# Reshaping a minibinder against the DNA repair protein RadC

The binder covered a largely helical surface of RadC from Sphingopyxis indica, where aromatic and aliphatic side chains lay among charged ones and short loops flanked the helices.

Target sequence, possibly a single domain: MTKVDQIDEDAALARPDGFTPLSAEDEFARLLLRPHFAVTCETLVLAGFDAIERLTAVQPIEATGADRCRIAPHRWRAVLTAGTQHVLIAHNHPSGEARPSRADLDFTRKAADFLANLGIDLIDHLIFVDTGHFSFRRAGLL

Starting minibinder, 86 residues: MSREESEVLDRLFELLYRIYFGDEDEEFDLEEDFNLEELSDEQLAFLEEFIEILLRRMKRKDSRPYRIIRRLLRAVRRKRREREAQ

Structure prediction before any mutation:
């Protein structure tokens, strides 16, 4: 059993699989990431880190419609040219649903493959809602 | 980085984007996609050096992305040799 959502007896009393409630968010999520998501539309943030986990770049990207997970090449280049060895992706769901969509799953797999072939680790993908955030890594999806 | 070098890198990143995020069955005409005939000798040299670094960093050496980028390297090297024979 590698995914938390496969443990179901008391799941209604437990946190959703991969979910961190707002009150338990760390300072990075609360202070650096969450402020980007105080809007009514989907917004995406790429964050780059060097080998010792220092922040090298932050790229907020307004994503809309059916192509909301499509990131223009120059945005990737902006994150990847600053000594970056690790990347984190974050975006929000204005609907309040923290679970990833199929498009989120497909995008995350492609992004992880793209980065891995460049020798760069996709450390997580976080989905923000008003009540907290979902982590692909914690859910075993990454 | 010069403006001319940046333009070549933008083309390369657009190719990478199409390889990873586009149609997995897409075929590429690498000489046309990069317009190699129109690149200066300095741009070709820069592109060759950058592709060599990229290929060294890529971990899956028998993958479709690797094969496409290696084809680009060979096209660039051929173009450079042709110009030097002039």
């Amino acid at each position: 059993m590698t995914k938390v959502d496969q443990i179901d007896e008391d799941a209604a009393l437990a946190r959703p699989d991969g979910f961190t409630p707002l009150s338990a968010e760390d300072e990075f999520a609360r202070l650096l990431l969450r402020p980007h998501f105080a809007v009514t539309c989907e917004t995406l943030v790429l964050a780059g880190f060097d080998a010792i986990e220092r922040l090298t770049a932050v790229q907020p990207i307004e994503a809309t419609g059916a192509d909301r997970c499509r990131i223009a090449p120059h945005r990737w280049r902006a994150v990847l040219t600053a000594g970056t060895q690790h990347v984190l992706i974050a975006h929000n769901h204005p609907s309040g649903e923290a679970r990833p969509s199929r498009a989120d799953l497909d995008f995350t797999r492609k992004a992880a493959d793209f980065l891995a072939n460049l020798g760069i680790d996709l450390i997580d993908h976080l989905i923000f809602v008003d009540t907290g955030h979902f982590s692909f890594r914690r859910a075993g999806l990454l | 980085m010069s403006r001319e070098e940046s333009e070549v890198l933008d083309r390369l990143f657009e190719l990478l984007y199409r390889i990873y995020f586009g149609d997995e069955d897409e075929e590429f005409d690498l000489e046309e996609d990069f317009n190699l005939e129109e690149l200066s000798d300095e741009q070709l040299a820069f592109l060759e050096e950058f592709i060599e670094i990229l290929l060294r960093r890529m971990k899956r050496k028998d993958s479709r992305p690797y094969r496409i980028i290696r084809r680009l390297l060979r096209a660039v090297r051929r173009k450079r040799r042709e110009r030097e024979a002039q």

All structures and binding outcomes here came from computation, and none was measured. Each design was made from, and compared with, the best one so far, called the parent.

## 1. Binder Tyr20, Phe21 and Arg57

This design put phenylalanine in place of Tyr20, leucine in place of Phe21 and leucine in place of Arg57. In the binder's first helix, Tyr20 had hydrogen-bonded to target Asn117, and Phe21 had nestled against Trp76, Phe107, Lys110, Ala111 and Phe114. Arg57, in the third helix, had hydrogen-bonded to the target's Leu118 backbone.

Computed binding went down, and the binder could not be placed reliably. Two hydrogen-bonding groups and a ring disappeared together, so no single mutation could be blamed.

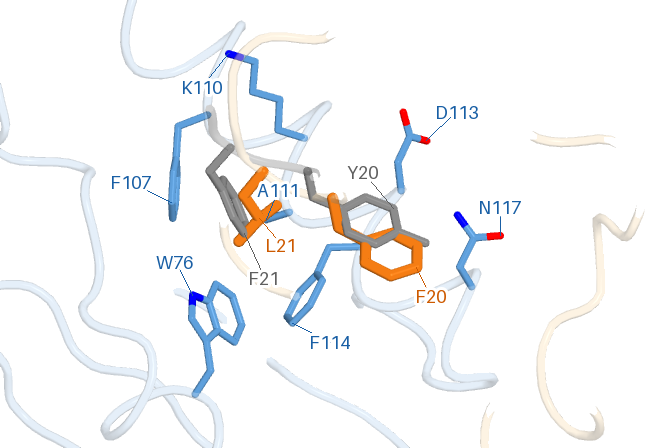
Leucine at 21 and phenylalanine at 20, overlaid on the parent's pose near target Trp76, Phe114 and Asn117, with old side chains gray, new ones orange and target residues blue. Only one of the repeated predictions is pictured each time, with dashes for its possible hydrogen bonds; the text follows the consensus of the predictions, so the two can differ.

## 2. Binder Phe21

Threonine in place of Phe21 changed only the residue facing the target's aromatic cluster of Trp76, Phe107 and Phe114.

The design ranked lower, with no dependable binding arrangement. Small, partly polar threonine probably covered too little of this greasy patch.

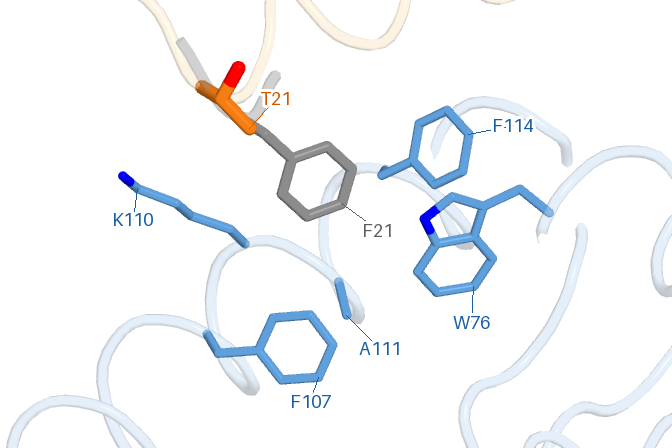
Threonine at 21, overlaid on the parent's pose beside target Trp76, Phe107 and Phe114.

## 3. Binder Tyr17

Phenylalanine in place of Tyr17 removed the hydroxyl from a first-helix ring that rested on target Arg70 and Pro73.

Computed binding held steady, and the parent stayed. The new ring only grazed target Cys69, Arg70, Ile71 and Trp76, suggesting that the hydroxyl had contributed little.

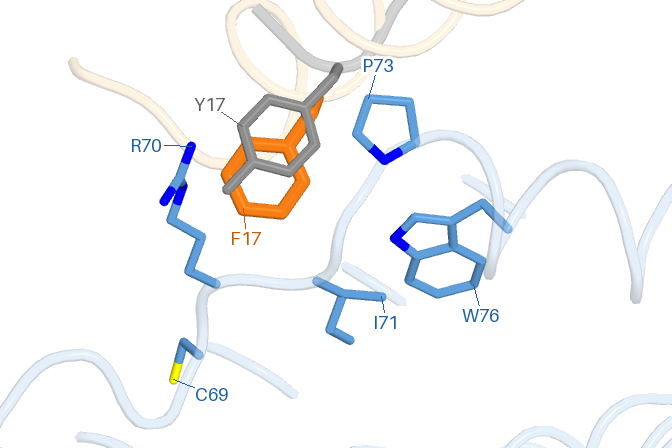
Phenylalanine at 17 near target Arg70, Ile71, Pro73 and Trp76.

## 4. Binder Phe21

Tyrosine in place of Phe21 added a hydroxyl to the ring lying against target Phe107, Ala111 and Phe114.

This design ranked lower, and its position on RadC was uncertain. The hydroxyl may have lacked room or a partner, since burying a polar group costs its hydrogen bonds to water.

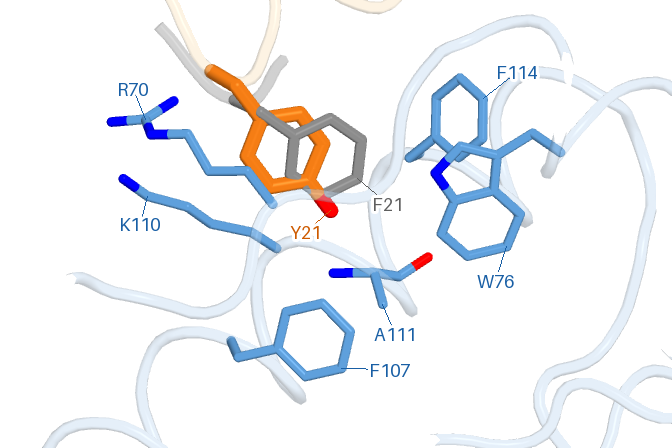
Tyrosine at 21 with target Trp76, Phe107, Ala111 and Phe114.

## 5. Binder Leu9, Phe13 and Arg60

Here the binder received phenylalanine in place of Leu9, histidine in place of Phe13 and leucine in place of Arg60. Leu9 and Phe13, in the first helix, had both leaned on target Arg77, while Arg60, in a loop, had formed a salt bridge with target Asp113.

Computed binding fell, and no trustworthy complex emerged. Losing the charge pair or disturbing the cover over Arg77 could each have contributed.

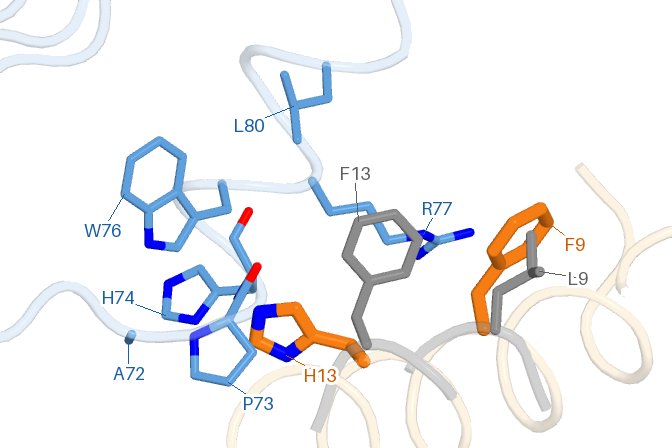
Histidine at 13 and phenylalanine at 9, overlaid on the parent's pose near target Pro73, Trp76 and Arg77.

## 6. Binder Glu14

Alanine in place of Glu14 shortened a first-helix side chain that lay against target Pro73.

The ranking was essentially unchanged, so the parent was retained. Alanine hardly reached Pro73, which implied that this contact carried little weight.

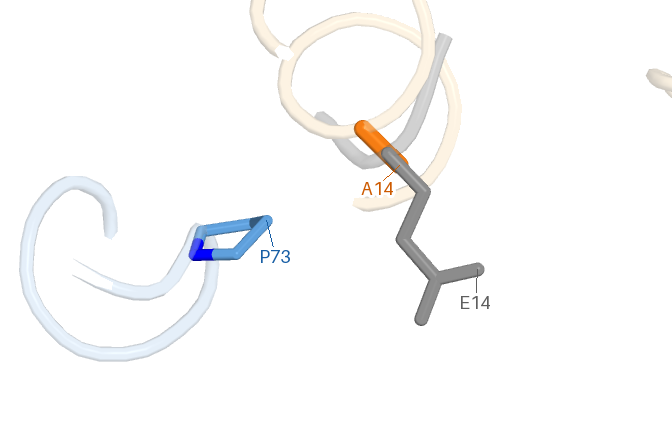
Alanine at 14 beside target Pro73.

## 7. Binder Lys59

Tyrosine in place of Lys59 altered a loop residue that only brushed target Ala116, Asn117 and Gly119.

Computed binding stayed level, and the mutation was set aside. Tyrosine found no consistent partner on RadC, apparently leaving its large ring unused.

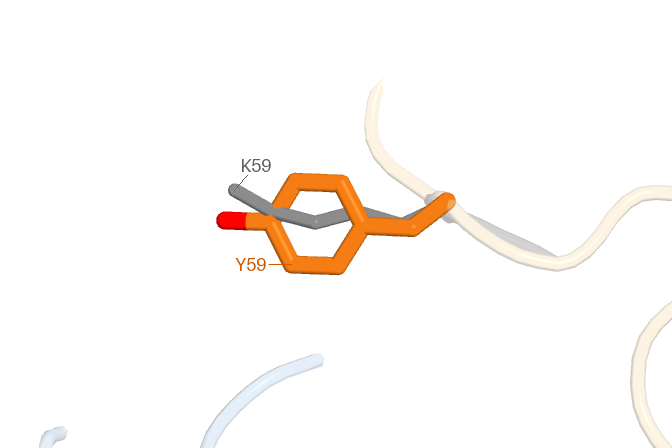
Tyrosine at 59, with the parent overlaid on the new pose and no target residue near enough to draw.

## 8. Binder Tyr17

Glutamine in place of Tyr17 exchanged the ring over target Arg70 and Pro73 for a flexible amide.

Computed binding went up, and this design became the parent. Gln17 lay against target Ile71 and hydrogen-bonded to its backbone. Loops often leave backbone groups available, and the amide probably satisfied one that neither ring had. Elsewhere, binder Ser6 settled against target Arg77 and Asp10 against Pro73, while Tyr20 lost its hydrogen bond to Asn117.

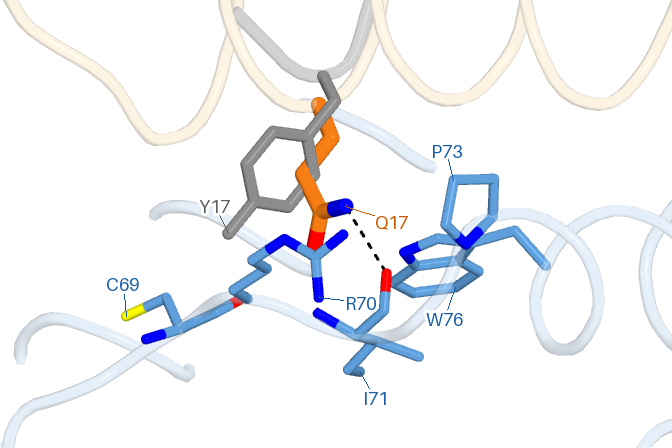
Glutamine at 17 near target Arg70, Ile71 and Pro73.

## 9. Binder Leu9

Phenylalanine in place of Leu9, this time alone, enlarged a side chain resting on target Arg77.

The design ranked lower. Phe9 still met Arg77, but binder Phe13 left that residue for Phe114, and Asp10 lost touch with His74. The rigid ring may have displaced its neighbors, at a cost that Tyr20's restored hydrogen bond to target Asn117 did not offset.

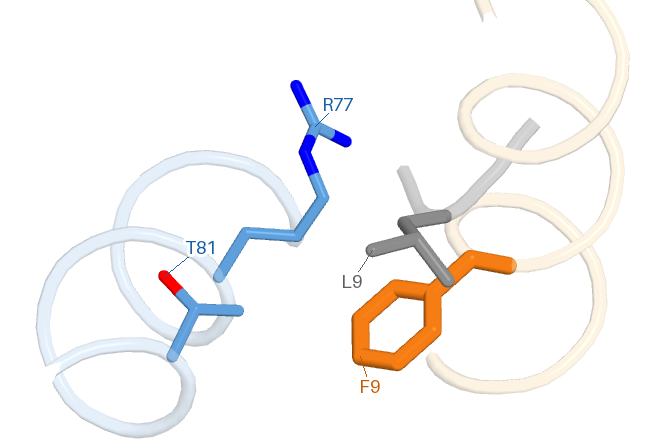
Phenylalanine at 9 beside target Arg77 and Thr81.

## 10. Binder Tyr20, Arg57 and Met58

This design combined valine in place of Tyr20, asparagine in place of Arg57 and serine in place of Met58. Tyr20 had lain across target Asp113, Phe114 and Asn117. Arg57 had hydrogen-bonded to the target's Leu118 backbone, and Met58, in the following loop, had skimmed Asn117.

Computed binding rose sharply, and all three mutations were carried forward. Val20 contacted target Lys110, Asp113 and Phe114, Ser58 sat against Asn117, and Asn57 only grazed Leu118 and Gly119. Binder Phe13 and Leu16 reached target Leu118, and Lys59 formed a backbone-to-backbone hydrogen bond with Ala116. Smaller side chains plausibly let the surfaces approach more closely, though this design could not apportion the credit.

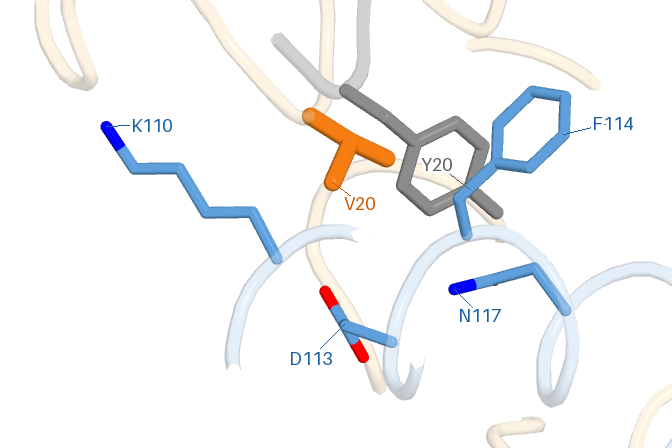
Valine at 20 with target Lys110, Asp113, Phe114 and Asn117.

## 11. Binder Ser6

Methionine in place of Ser6 lengthened a side chain touching target Arg77 from early in the first helix.

Computed binding hardly moved, and the parent stood. Methionine met the same arginine, so its extra length seemed to offer nothing new.

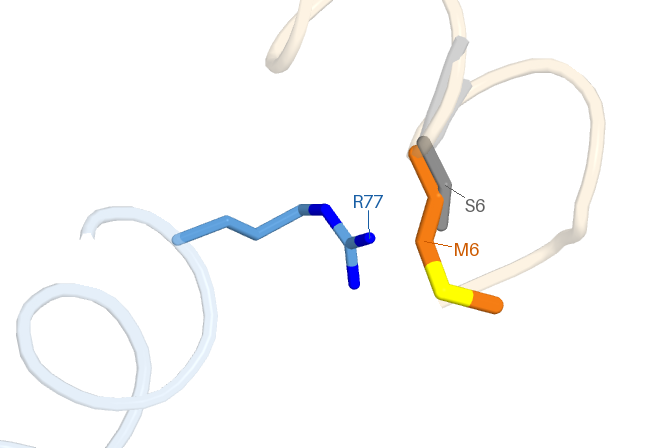
Methionine at 6 beside target Arg77.

## 12. Binder Tyr66

Serine in place of Tyr66 removed a fourth-helix ring that made only glancing contact with target Asn117.

The design ranked about level and was not kept. Ser66 hydrogen-bonded to Asn117, and binder Ser58 bonded to that residue's backbone. Such bonds may merely replace ones to water, which could explain the lack of gain.

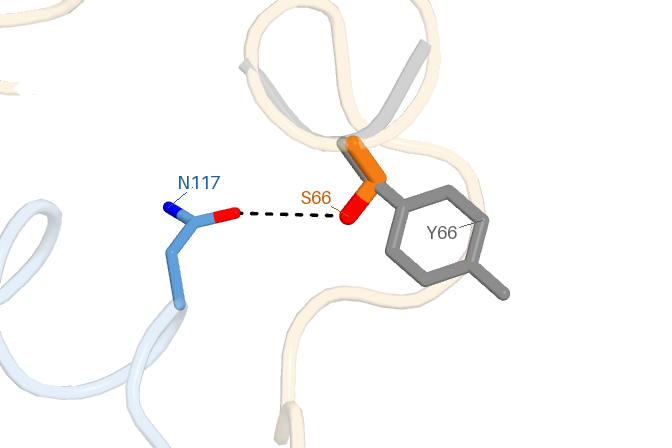
Serine at 66 beside target Asn117.

## 13. Binder Leu9

Lysine in place of Leu9 introduced a positive charge where leucine had leaned on target Arg77.

Computed binding remained much the same, leaving the parent in place. Lys9 kept the contact, while binder Met1 reached Arg77 and Leu16 reached Asn117. Unlike phenylalanine, lysine could presumably mimic leucine with its flexible carbon chain while turning its charge toward water.

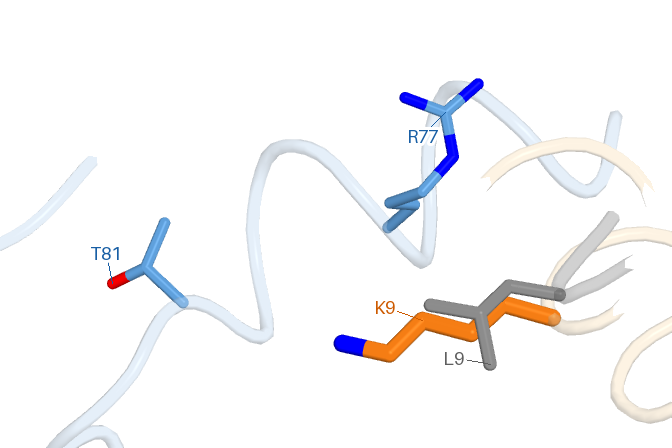
Lysine at 9 near target Arg77 and Thr81.

## 14. Binder Asp10

Glutamine in place of Asp10 neutralized a first-helix residue that touched target Pro73 and His74 and formed a salt bridge with Arg77.

Computed binding dropped steeply, and the binder had no reliable placement. The lost charge pair was the likeliest cause, although glutamine's greater length may also have mattered.

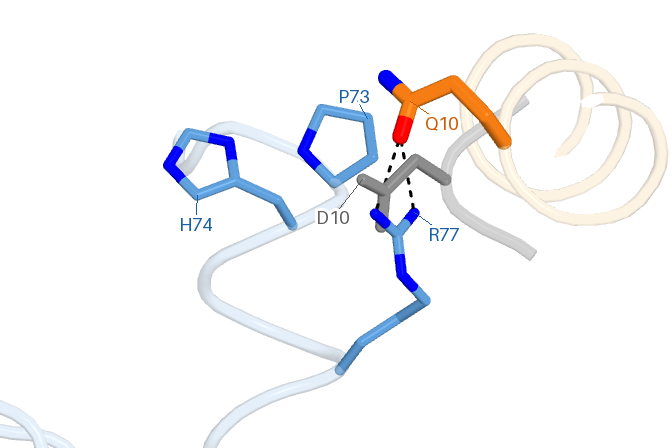
Glutamine at 10 with target Pro73, His74 and Arg77.

## 15. Binder Ser58

Methionine in place of Ser58 restored the original residue at a loop position lying against target Asn117.

The design ranked far lower. Met58 still touched Asn117, but binder Lys59 lost its backbone hydrogen bond to target Ala116 and its contacts with Ala116 and Gly119. This isolated reversal showed that serine mattered in this parent, probably by letting the loop lie close to RadC.

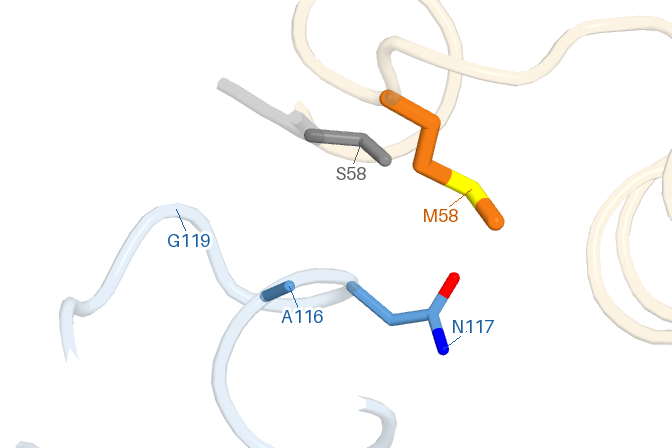
Methionine at 58 near target Ala116, Asn117 and Gly119.

## 16. Binder Glu14, Phe21 and Pro65

The mutations were arginine in place of Glu14, isoleucine in place of Phe21 and alanine in place of Pro65. In this parent, Glu14 paired with target Arg70 and touched Pro73, Phe21 contacted Cys69, Phe107, Lys110, Ala111 and Phe114, and fourth-helix Pro65 rested on Asn117.

Computed binding showed no clear change, and the parent was kept. Arg14 retained Pro73 without the salt bridge, Ala65 barely reached Asn117, and Ile21 lay against Arg70 and Lys110, its backbone hydrogen-bonding to the latter. Binder Phe13 picked up target Pro73 and Phe114, perhaps compensating. A ring at 21 was thus dispensable in this combination.

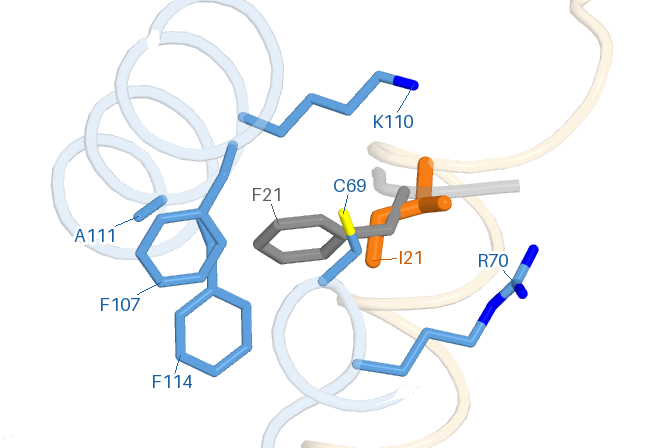
Isoleucine at 21 with target Arg70, Phe107, Lys110 and Phe114.

## 17. Binder Phe13

Tyrosine in place of Phe13 added a hydroxyl to the ring set against target Trp76, Arg77, Leu80 and Leu118.

Computed binding went up, and the mutation was adopted. Tyr13 kept those contacts and added Pro73, while binder Leu16 gained target Asn117 and Asp10 lost His74. No hydrogen bond to the hydroxyl appeared, so the gain may have come from a snugger fit.

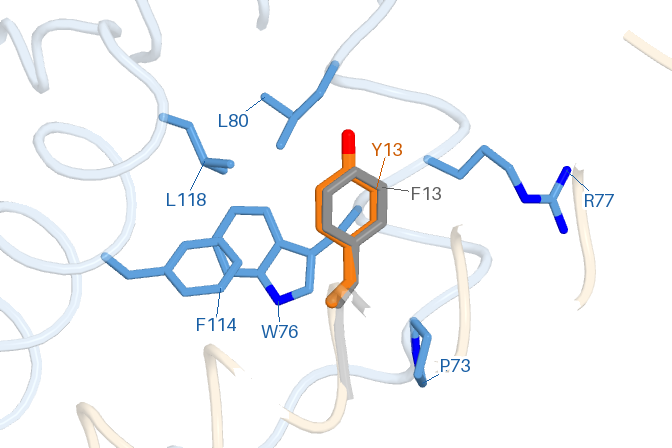
Tyrosine at 13 among target Pro73, Trp76, Arg77, Leu80 and Leu118.

## What RadC wanted from a binder

Design 17 was the best overall. It carried Tyr13, Gln17, Val20, Asn57 and Ser58, ranked far higher than the start and had a confidently predicted interface.

Final sequence: MSREESEVLDRLYELLQRIVFGDEDEEFDLEEDFNLEELSDEQLAFLEEFIEILLRNSKRKDSRPYRIIRRLLRAVRRKRREREAQ

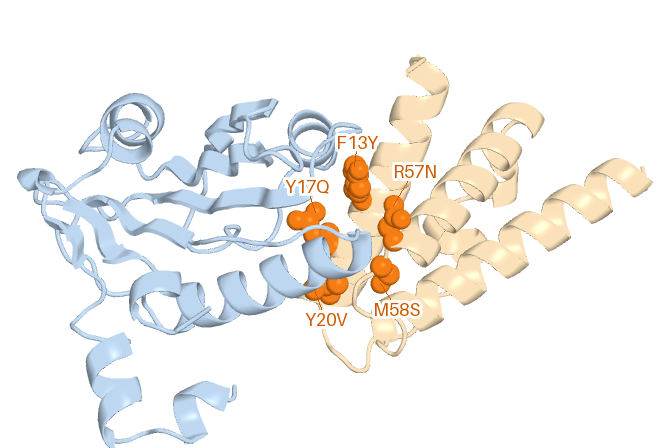
The whole final complex, with RadC pale blue, the binder pale orange and side chains differing from the start as orange spheres.

Along the binder's first helix, the predictions favored aspartate at 10 to pair with target Arg77, tyrosine at 13 between Pro73 and Leu118, and glutamine at 17 to hydrogen-bond with the Ile71 backbone and, in the final model, Trp76. Leu16, Val20 and Phe21 supplied nonpolar cover for target Phe114. Phenylalanine was the safest choice at 21, with isoleucine tolerated in one combination.

In the binder's loop, they favored a small serine at 58, which appeared to let the Lys59 backbone meet target Ala116. Lys59 and Arg60 finished in salt bridges with target Asp121 and Asp113, though neither bridge was tested alone. Val20 and Asn57 were supported only as part of a group.

The predictions argued against glutamine at 10, phenylalanine at 9, threonine or tyrosine at 21, and methionine at 58 once the loop lay close. The mutations tried at binder positions 6, 14 and 66 made little computed difference.